User: An exposed phenylalanine on a target helix, flanked by an arginine and a lysine, stands out at this site. The target is a CobQ/CobB/MinD/ParA nucleotide binding domain-containing protein from Roseburia, possibly just one domain of it.

Target sequence: MGSFAGREPAKRTVGVLGSERGVGVTQFCVALANFISLESGSNVQLLDVSGTGQLARVPVTADKRLFGVTYFADVDKKQIPALMSRDYDYMILDLGSDRSCNYAEFLRCTKKIVVGSFCLWKRQAYDDLMQFVKNEAGYTDWEFCALFGKKEDKKEFKKRYGVPLRAIPFLQDPYELGREDFLFLKEFTRGI

Starting minibinder: MSIIDRLLRLARERGDTPGIRFLERYRDMYGDDPEDREFIRLQYRRFRYLIRRLMRERRDREE

Co-folded model of the target and the binder:
């Protein structure tokens, strides 16, 4: 058969790593998870591996679900292999911004997403991360995302690192996606 | 047939009165633009999760 039945893989792990604290990693993870669950009906799990405790604030029901997404707050990275053996379509890992702690977990994900900010004072942290990862085999397949990325920032990033930069919308309310957020996520998720 | 008409037909078959009201109000406020078909479906699915949660929480408080 020449069909693309494999276009919908049985399981997919999506690691999200921030360039620094406060760049919107958790908001991005929640918005992404909600979009996938609501749009496709897929079995989506979202794991907080960041150590920040931010996912404990998500207003889940007693069964740890919201909009069809199952939430695992405060996950020790030693639990990840057991959780990955369970039944799911998508597992999204909020890996926080401390690449000294969760980098191996990030590299094992089938999809790797970097989130940062191109605000004046936050750009340096993104550049430092790029210096750290630019020699990784396969980094050109990663998704590099930033808040406040202007057209000139995208051009400079592509010239400097050889990979495109995606400007992400503000995602002010990851629980109620607006039209702009929806359109971004629809196009973005075609690649994952 | 528009996506709101299709969703209304399903909601009426289910007896989903809150869903009917949501879809009619959405049409009144924002219209039924064919380019918004997928967005409208996502907003309706989100609404259904919210209603199921509210009904479950109301039932739990009555125990």
């Amino acid at each position: 058969m020449g069909s693309f039945a494999g276009r919908e893989p049985a399981k997919r792990t999506v690691g999200v790593l921030g360039s620094e604290r406060g760049v919107g990693v958790t908001q991005f993870c929640v918005a992404l998870a909600n979009f996938i669950s609501l749009e496709s009906g897929s079995n989506v799990q979202l794991l907080d591996v960041s150590g920040t405790g931010q996912l404990a604030r998500v207003p889940v029901t007693a069964d740890k679900r919201l909009f069809g997404v199952t939430y695992f707050a405060d996950v020790d990275k030693k639990q990840i292999p057991a959780l990955m053996s369970r039944d799911y379509d998508y597992m999204i890992l909020d890996l926080g911004s401390d690449r000294s702690c969760n980098y191996a977990e990030f590299l094992r994900c089938t999809k790797k997403i970097v989130v940062g900010s191109f605000c004046l004072w936050k750009r340096q942290a993104y550049d430092d991360l790029m210096q750290f990862v630019k020699n990784e085999a396969g980094y050109t397949d990663w998704e590099f995302c930033a808040l406040f990325g202007k057209k000139e920032d995208k051009k400079e990033f592509k010239k400097r690192y050889g990979v495109p930069l995606r400007a992400i919308p503000f995602l002010q309310d990851p629980y109620e996606l607006g039209r702009e957020d929806f359109l971004f996520l629809k196009e973005f998720t075609r690649g994952i | 047939m528009s996506i709101i008409d299709r969703l209304l037909r399903l909601a009426r078959e289910r007896g989903d009165t809150p869903g009917i009201r949501f879809l009619e109000r959405y049409r009144d406020m924002y219209g039924d633009d064919p380019e918004d078909r997928e967005f409208i479906r996502l907003q309706y699915r989100r609404f259904r999760y919210l209603i199921r949660r509210l009904m479950r929480e109301r039932r739990d408080r009555e125990e």

How do the two fit together?

Expert: Every structure and outcome here is a computer prediction, untested by experiment. The phenylalanine is the target's Phe182, and its neighbours are Arg179 and Lys186. The binder's third helix runs across them, past the target's Leu38 and on to the loops carrying Phe67 and Thr61. Each variant is compared with the current lead, initially the starting design.

User: What does E38P do?

Expert: It is predicted to bind far worse. The binder's Glu38, early in the third helix, rests against the target's Phe182 and forms a salt bridge with Lys186. Proline has no charge and can distort a helix. Either could matter, but the variant has no reliable placement on the target to inspect.

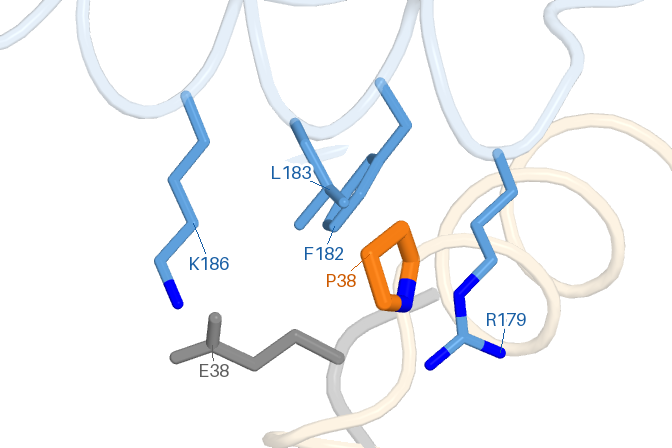
E38P overlaid on the earlier design's pose near the target's Phe182 and Lys186, with the old side chain gray, the new one orange and target residues blue. Each close-up shows one of several predicted models, with close polar atoms joined by dashes; the description keeps to bonds found in a majority of the models.

User: What about R53Y?

Expert: Predicted binding is about the same, so the lead stays. Farther along the helix, the binder's Arg53 hydrogen-bonds to the backbone of the target's Pro59 and touches Thr61. Tyrosine does both and adds packing against Pro59 and Leu66, but the binder's Leu50 loses the target's Phe67. The changes may cancel.

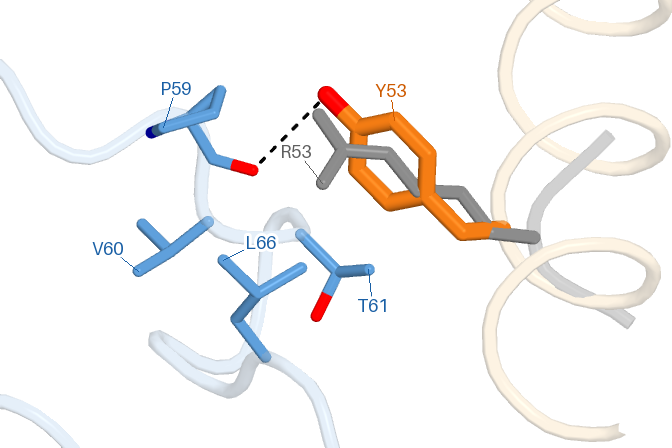
R53Y beside the target's Pro59, Thr61 and Leu66.

User: And E38L with Q43M?

Expert: The pair is predicted to weaken binding greatly, leaving no trustworthy pose. Leucine cannot form Glu38's salt bridge with the target's Lys186, and methionine is a poor substitute for Gln43's hydrogen bond to the target's Leu177 backbone. Their effects cannot be separated here.

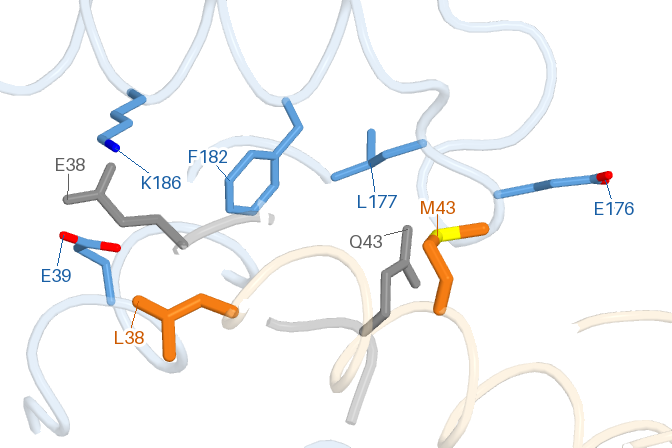
E38L and Q43M near the target's Leu177, Phe182 and Lys186.

User: How does L42F with R53D fare?

Expert: This variant is predicted to bind better and becomes the current lead. The binder's Leu42 sits among the target's Phe35, Leu38, Glu39 and Phe182. Phenylalanine keeps them all and also reaches Leu177, plausibly filling this largely hydrophobic patch more fully. Asp53 still touches the target's Thr61, but hydrogen-bonds to the backbone of Phe67 instead of Pro59.

The gain comes despite losses: the binder's Gln43 gives up its hydrogen bond, Arg45 its packing against the target's Leu38, and Arg46 its salt bridge with the target's Glu176. Neither mutation can be credited alone.

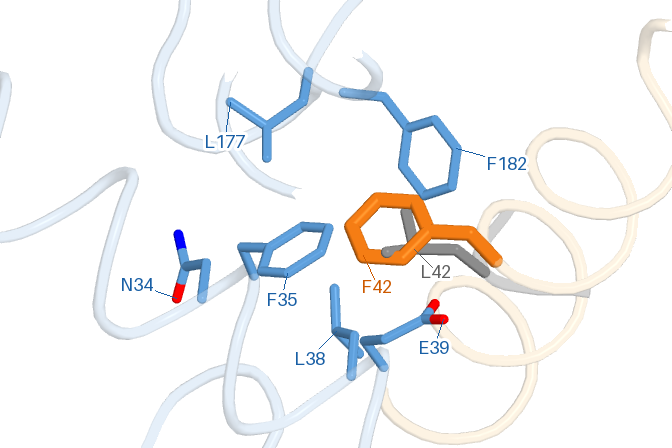
L42F among the target's Phe35, Leu38, Leu177 and Phe182.

User: What happens with F42G?

Expert: Binding is predicted to be much weaker, and no dependable pose emerges. Glycine removes the ring lying between the target's Phe35, Leu38, Leu177 and Phe182. That probably empties the centre of the interface, and glycine's flexibility may also loosen the helix.

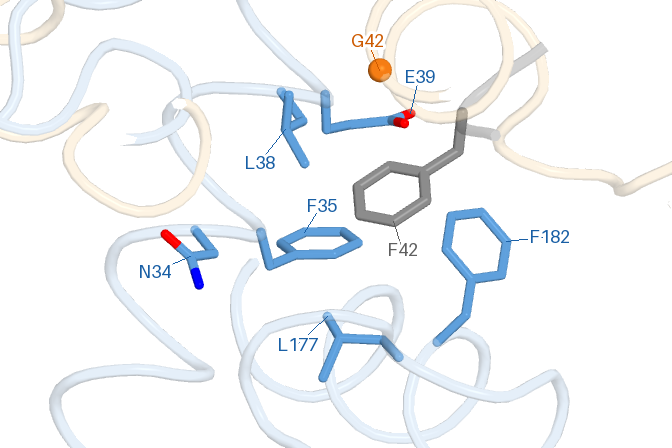
F42G overlaid on the earlier design's pose, with the target's Phe35, Leu38, Leu177 and Phe182.

User: And R41I?

Expert: It leaves predicted binding essentially unchanged and is not kept. The binder's Arg41 pairs with the target's Glu39 in the starting design, but has no consistent target contact in the current lead. Isoleucine has none either, so there seems little to gain or lose.

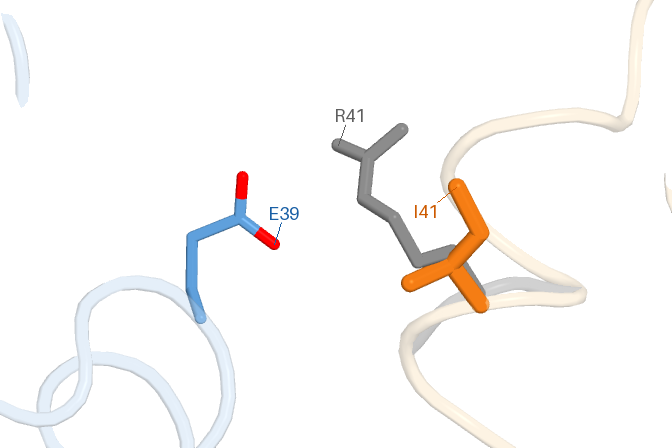
R41I and the target's Glu39.

User: What does Y49S do?

Expert: It is predicted to strengthen binding, and joins the lead. The binder's Tyr49 lies against the target's Leu38, Phe67 and Gly68. Serine touches only Phe67, while the binder's Asp53 gains contact with the target's Leu66. Removing the bulky ring may let the helix settle against this loop, though the contacts alone do not establish that.

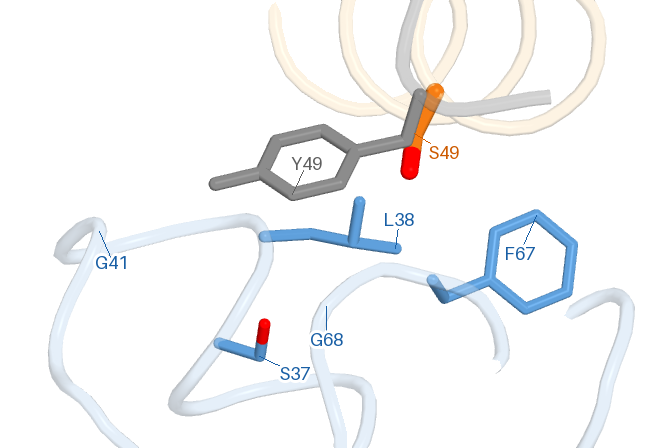
Y49S beside the target's Leu38, Phe67 and Gly68.

User: How about R46M?

Expert: The variant is predicted to bind more weakly. In the middle of the helix, the binder's Arg46 lies along the target's Leu38, Phe67 and Glu176 and hydrogen-bonds to the Tyr175 backbone. Methionine keeps Leu38 and Phe67 and adds Leu177, but loses Glu176 and the hydrogen bond. Hydrophobic packing alone seems insufficient.

Elsewhere, the binder's Gln43 regains its hydrogen bond, while Phe42 and Asp53 lose the target's Glu39 and Leu66, respectively. The lead keeps arginine.

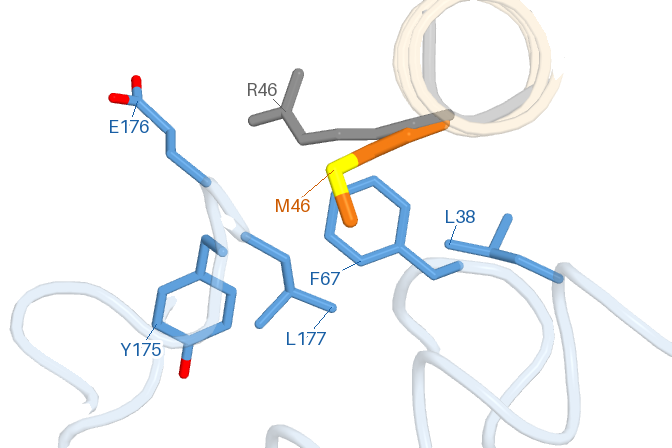
R46M among the target's Leu38, Phe67, Tyr175 and Glu176.

User: What about F39D with R56K?

Expert: Together they are predicted to bind far worse, with no reliable pose. The binder's Phe39 covers the target's Gly178, Arg179 and Phe182, and its Arg56 forms a salt bridge with the target's Asp63. Lysine preserves the charge, whereas aspartate replaces a hydrophobic ring with a small acid. F39D is thus the likelier cause, though it is not isolated.

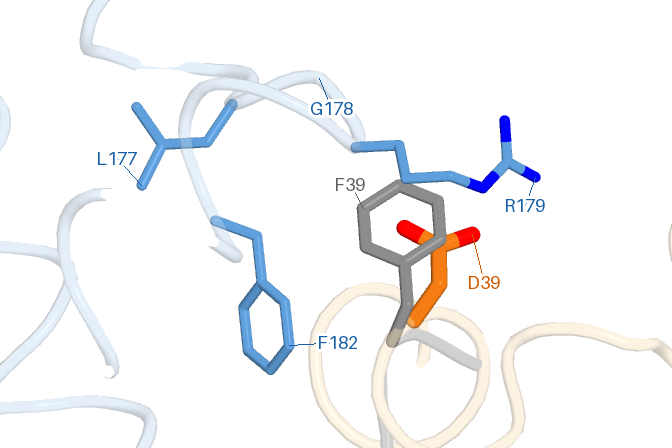
F39D overlaid on the earlier design's pose, with the target's Gly178, Arg179 and Phe182.

User: And E38V?

Expert: It is predicted to weaken binding and is dropped. Valine still touches the target's Phe182 and Lys186, but the salt bridge is gone, and the return of the binder's Gln43 hydrogen bond does not compensate. All three replacements of Glu38 remove its charge, which suggests that pairing with Lys186 matters.

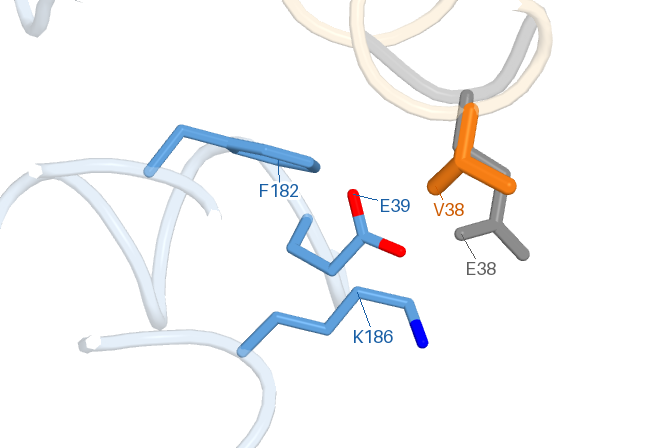
E38V beside the target's Phe182 and Lys186.

User: What does E57F do?

Expert: This one is predicted to bind more tightly and becomes the current lead. The binder's Glu57, late in the helix, has no lasting target contact. Phenylalanine nestles against the target's Pro59, Val60, Thr61 and Leu66, a mostly nonpolar surface suited to a ring. The binder's Arg56 also gains packing against Thr61, and its Asp60 a hydrogen bond to the target's Ala62 backbone. The ring probably anchors this end of the helix.

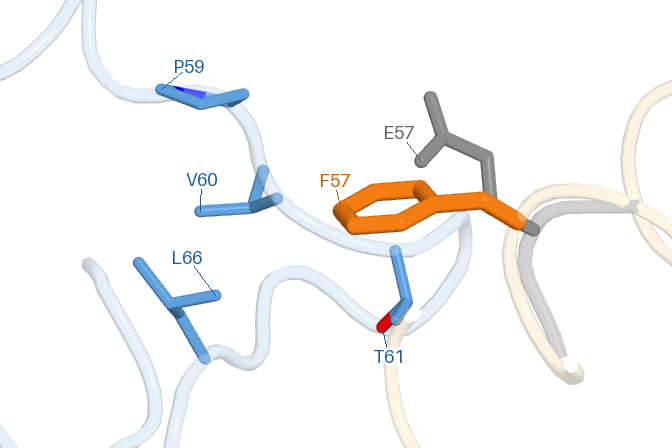
E57F beside the target's Pro59, Val60, Thr61 and Leu66.

User: How does D36Q fare?

Expert: It is predicted to bind much more weakly, so the lead stands. The binder's Asp36, in the loop before the third helix, forms a salt bridge with the target's Arg179. Glutamine retains contact but cannot pair charges, the likely reason for the drop. The binder's Gln43 hydrogen bond reappears without rescuing it.

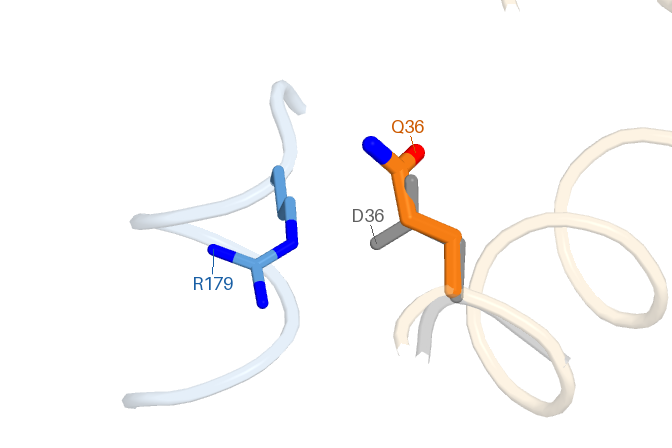
D36Q and the target's Arg179.

User: And F39Y with D60A?

Expert: The combination is predicted to bind worse and is set aside. Like Phe39, tyrosine covers the target's Gly178, Arg179 and Phe182. Alanine loses Asp60's packing and hydrogen bond with the target's Ala62. The binder's Phe57 also slips off the target's Pro59, while Gln43 recovers its hydrogen bond. Either mutation could be responsible.

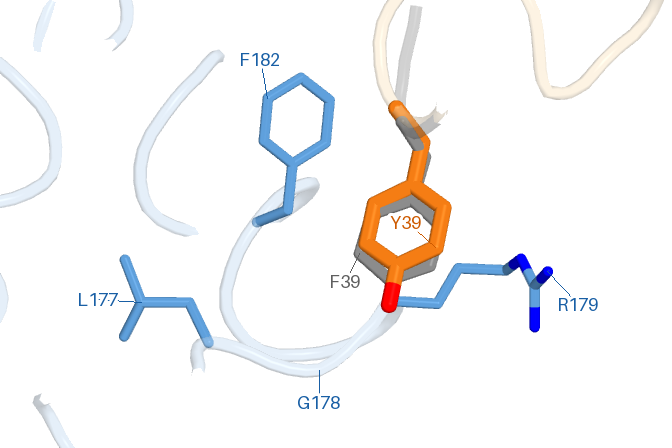
F39Y beside the target's Gly178, Arg179 and Phe182.

User: What about D60Q?

Expert: Predicted binding holds about level, and the lead keeps Asp60. Glutamine preserves the packing and backbone hydrogen bond with the target's Ala62 and also touches Thr61. A neutral polar side chain apparently serves as well as an acid here.

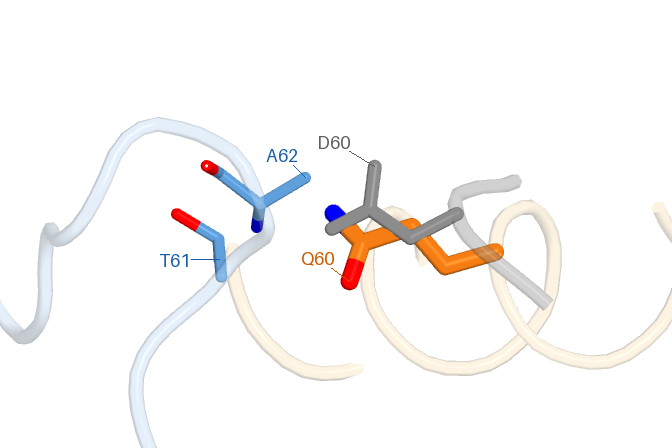
D60Q beside the target's Thr61 and Ala62.

User: And L50H?

Expert: It makes no real difference to predicted binding and is not adopted. Leucine and histidine both lean on the target's Phe67, so this binder position seems to tolerate some polarity.

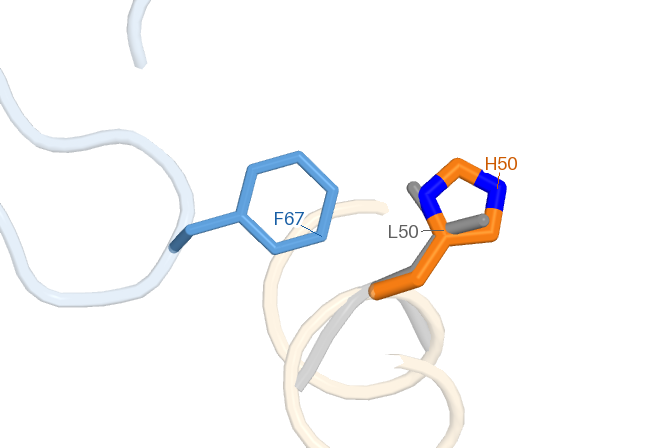
L50H and the target's Phe67.

User: What happens with P18F and F39Y?

Expert: The pair is predicted to weaken binding, leaving the lead unchanged. Position 18, in the binder's second helix, has no steady target contact with either residue. Tyr39 keeps its packing and adds a hydrogen bond to the target's Arg179 backbone, and Gln43 bonds to the target's Leu177 again. These contacts do not explain the decline. Both variants containing F39Y fare worse, but each carries another mutation.

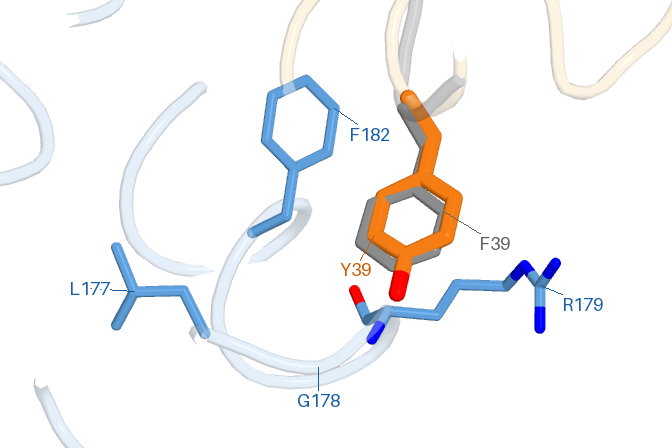
F39Y with the target's Leu177, Gly178, Arg179 and Phe182.

User: How about R46N?

Expert: It is predicted to bind worse than the current lead. Asparagine keeps the target's Leu38 and the hydrogen bond to Tyr175, but loses Phe67 and Glu176. The binder's Phe42 also loses the target's Glu39. Taken with R46M, this suggests that the position needs both length and a polar tip, which arginine supplies.

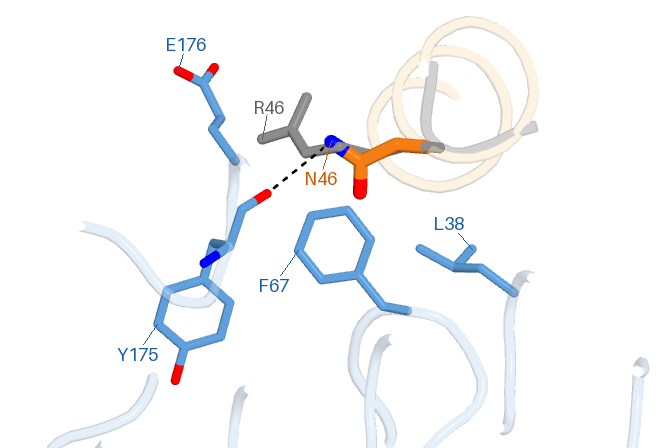
R46N among the target's Leu38, Phe67, Tyr175 and Glu176.

User: Which design is best overall, and what does this target want?

Expert: The best carries L42F, Y49S, R53D and E57F. It is predicted to bind far better than the starting design, with a confidently modelled interface.

Final sequence: MSIIDRLLRLARERGDTPGIRFLERYRDMYGDDPEDREFIRFQYRRFRSLIRDLMRFRRDREE

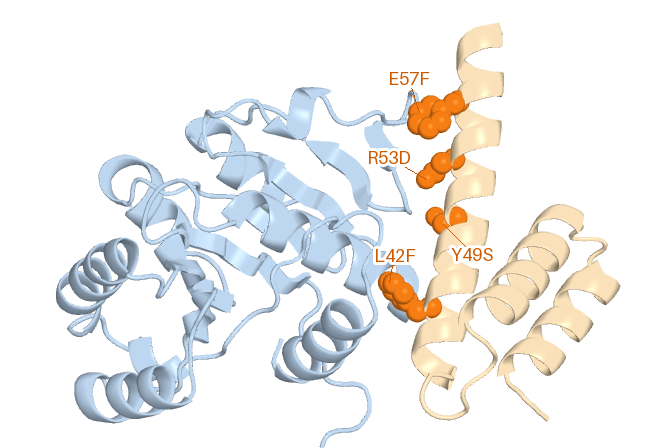
The whole final complex, with the target pale blue, the binder pale orange and the side chains that differ from the start as orange spheres.

The predictions favor a helix with hydrophobic side chains at three points: Phe39 over the target's Gly178, Arg179 and Phe182, Phe42 among its Phe35, Leu38, Leu177 and Phe182, and Phe57 against its Pro59 to Thr61 and Leu66. They favor acids at binder positions 36 and 38, facing the target's Arg179 and Lys186, and arginine at 46, spanning the target's Phe67, Tyr175 and Glu176. At binder position 49, small serine is preferred to tyrosine.

Binder positions 41, 50, 53 and 60 each tolerate a substitution. The predictions argue against neutralizing the acids at 36 and 38, stripping the side chain from 42, replacing Arg46 with something shorter or nonpolar and, less certainly, changing Phe39. An added hydrogen bond is no guarantee of progress, since the one from the binder's Gln43 keeps returning in variants predicted to bind worse.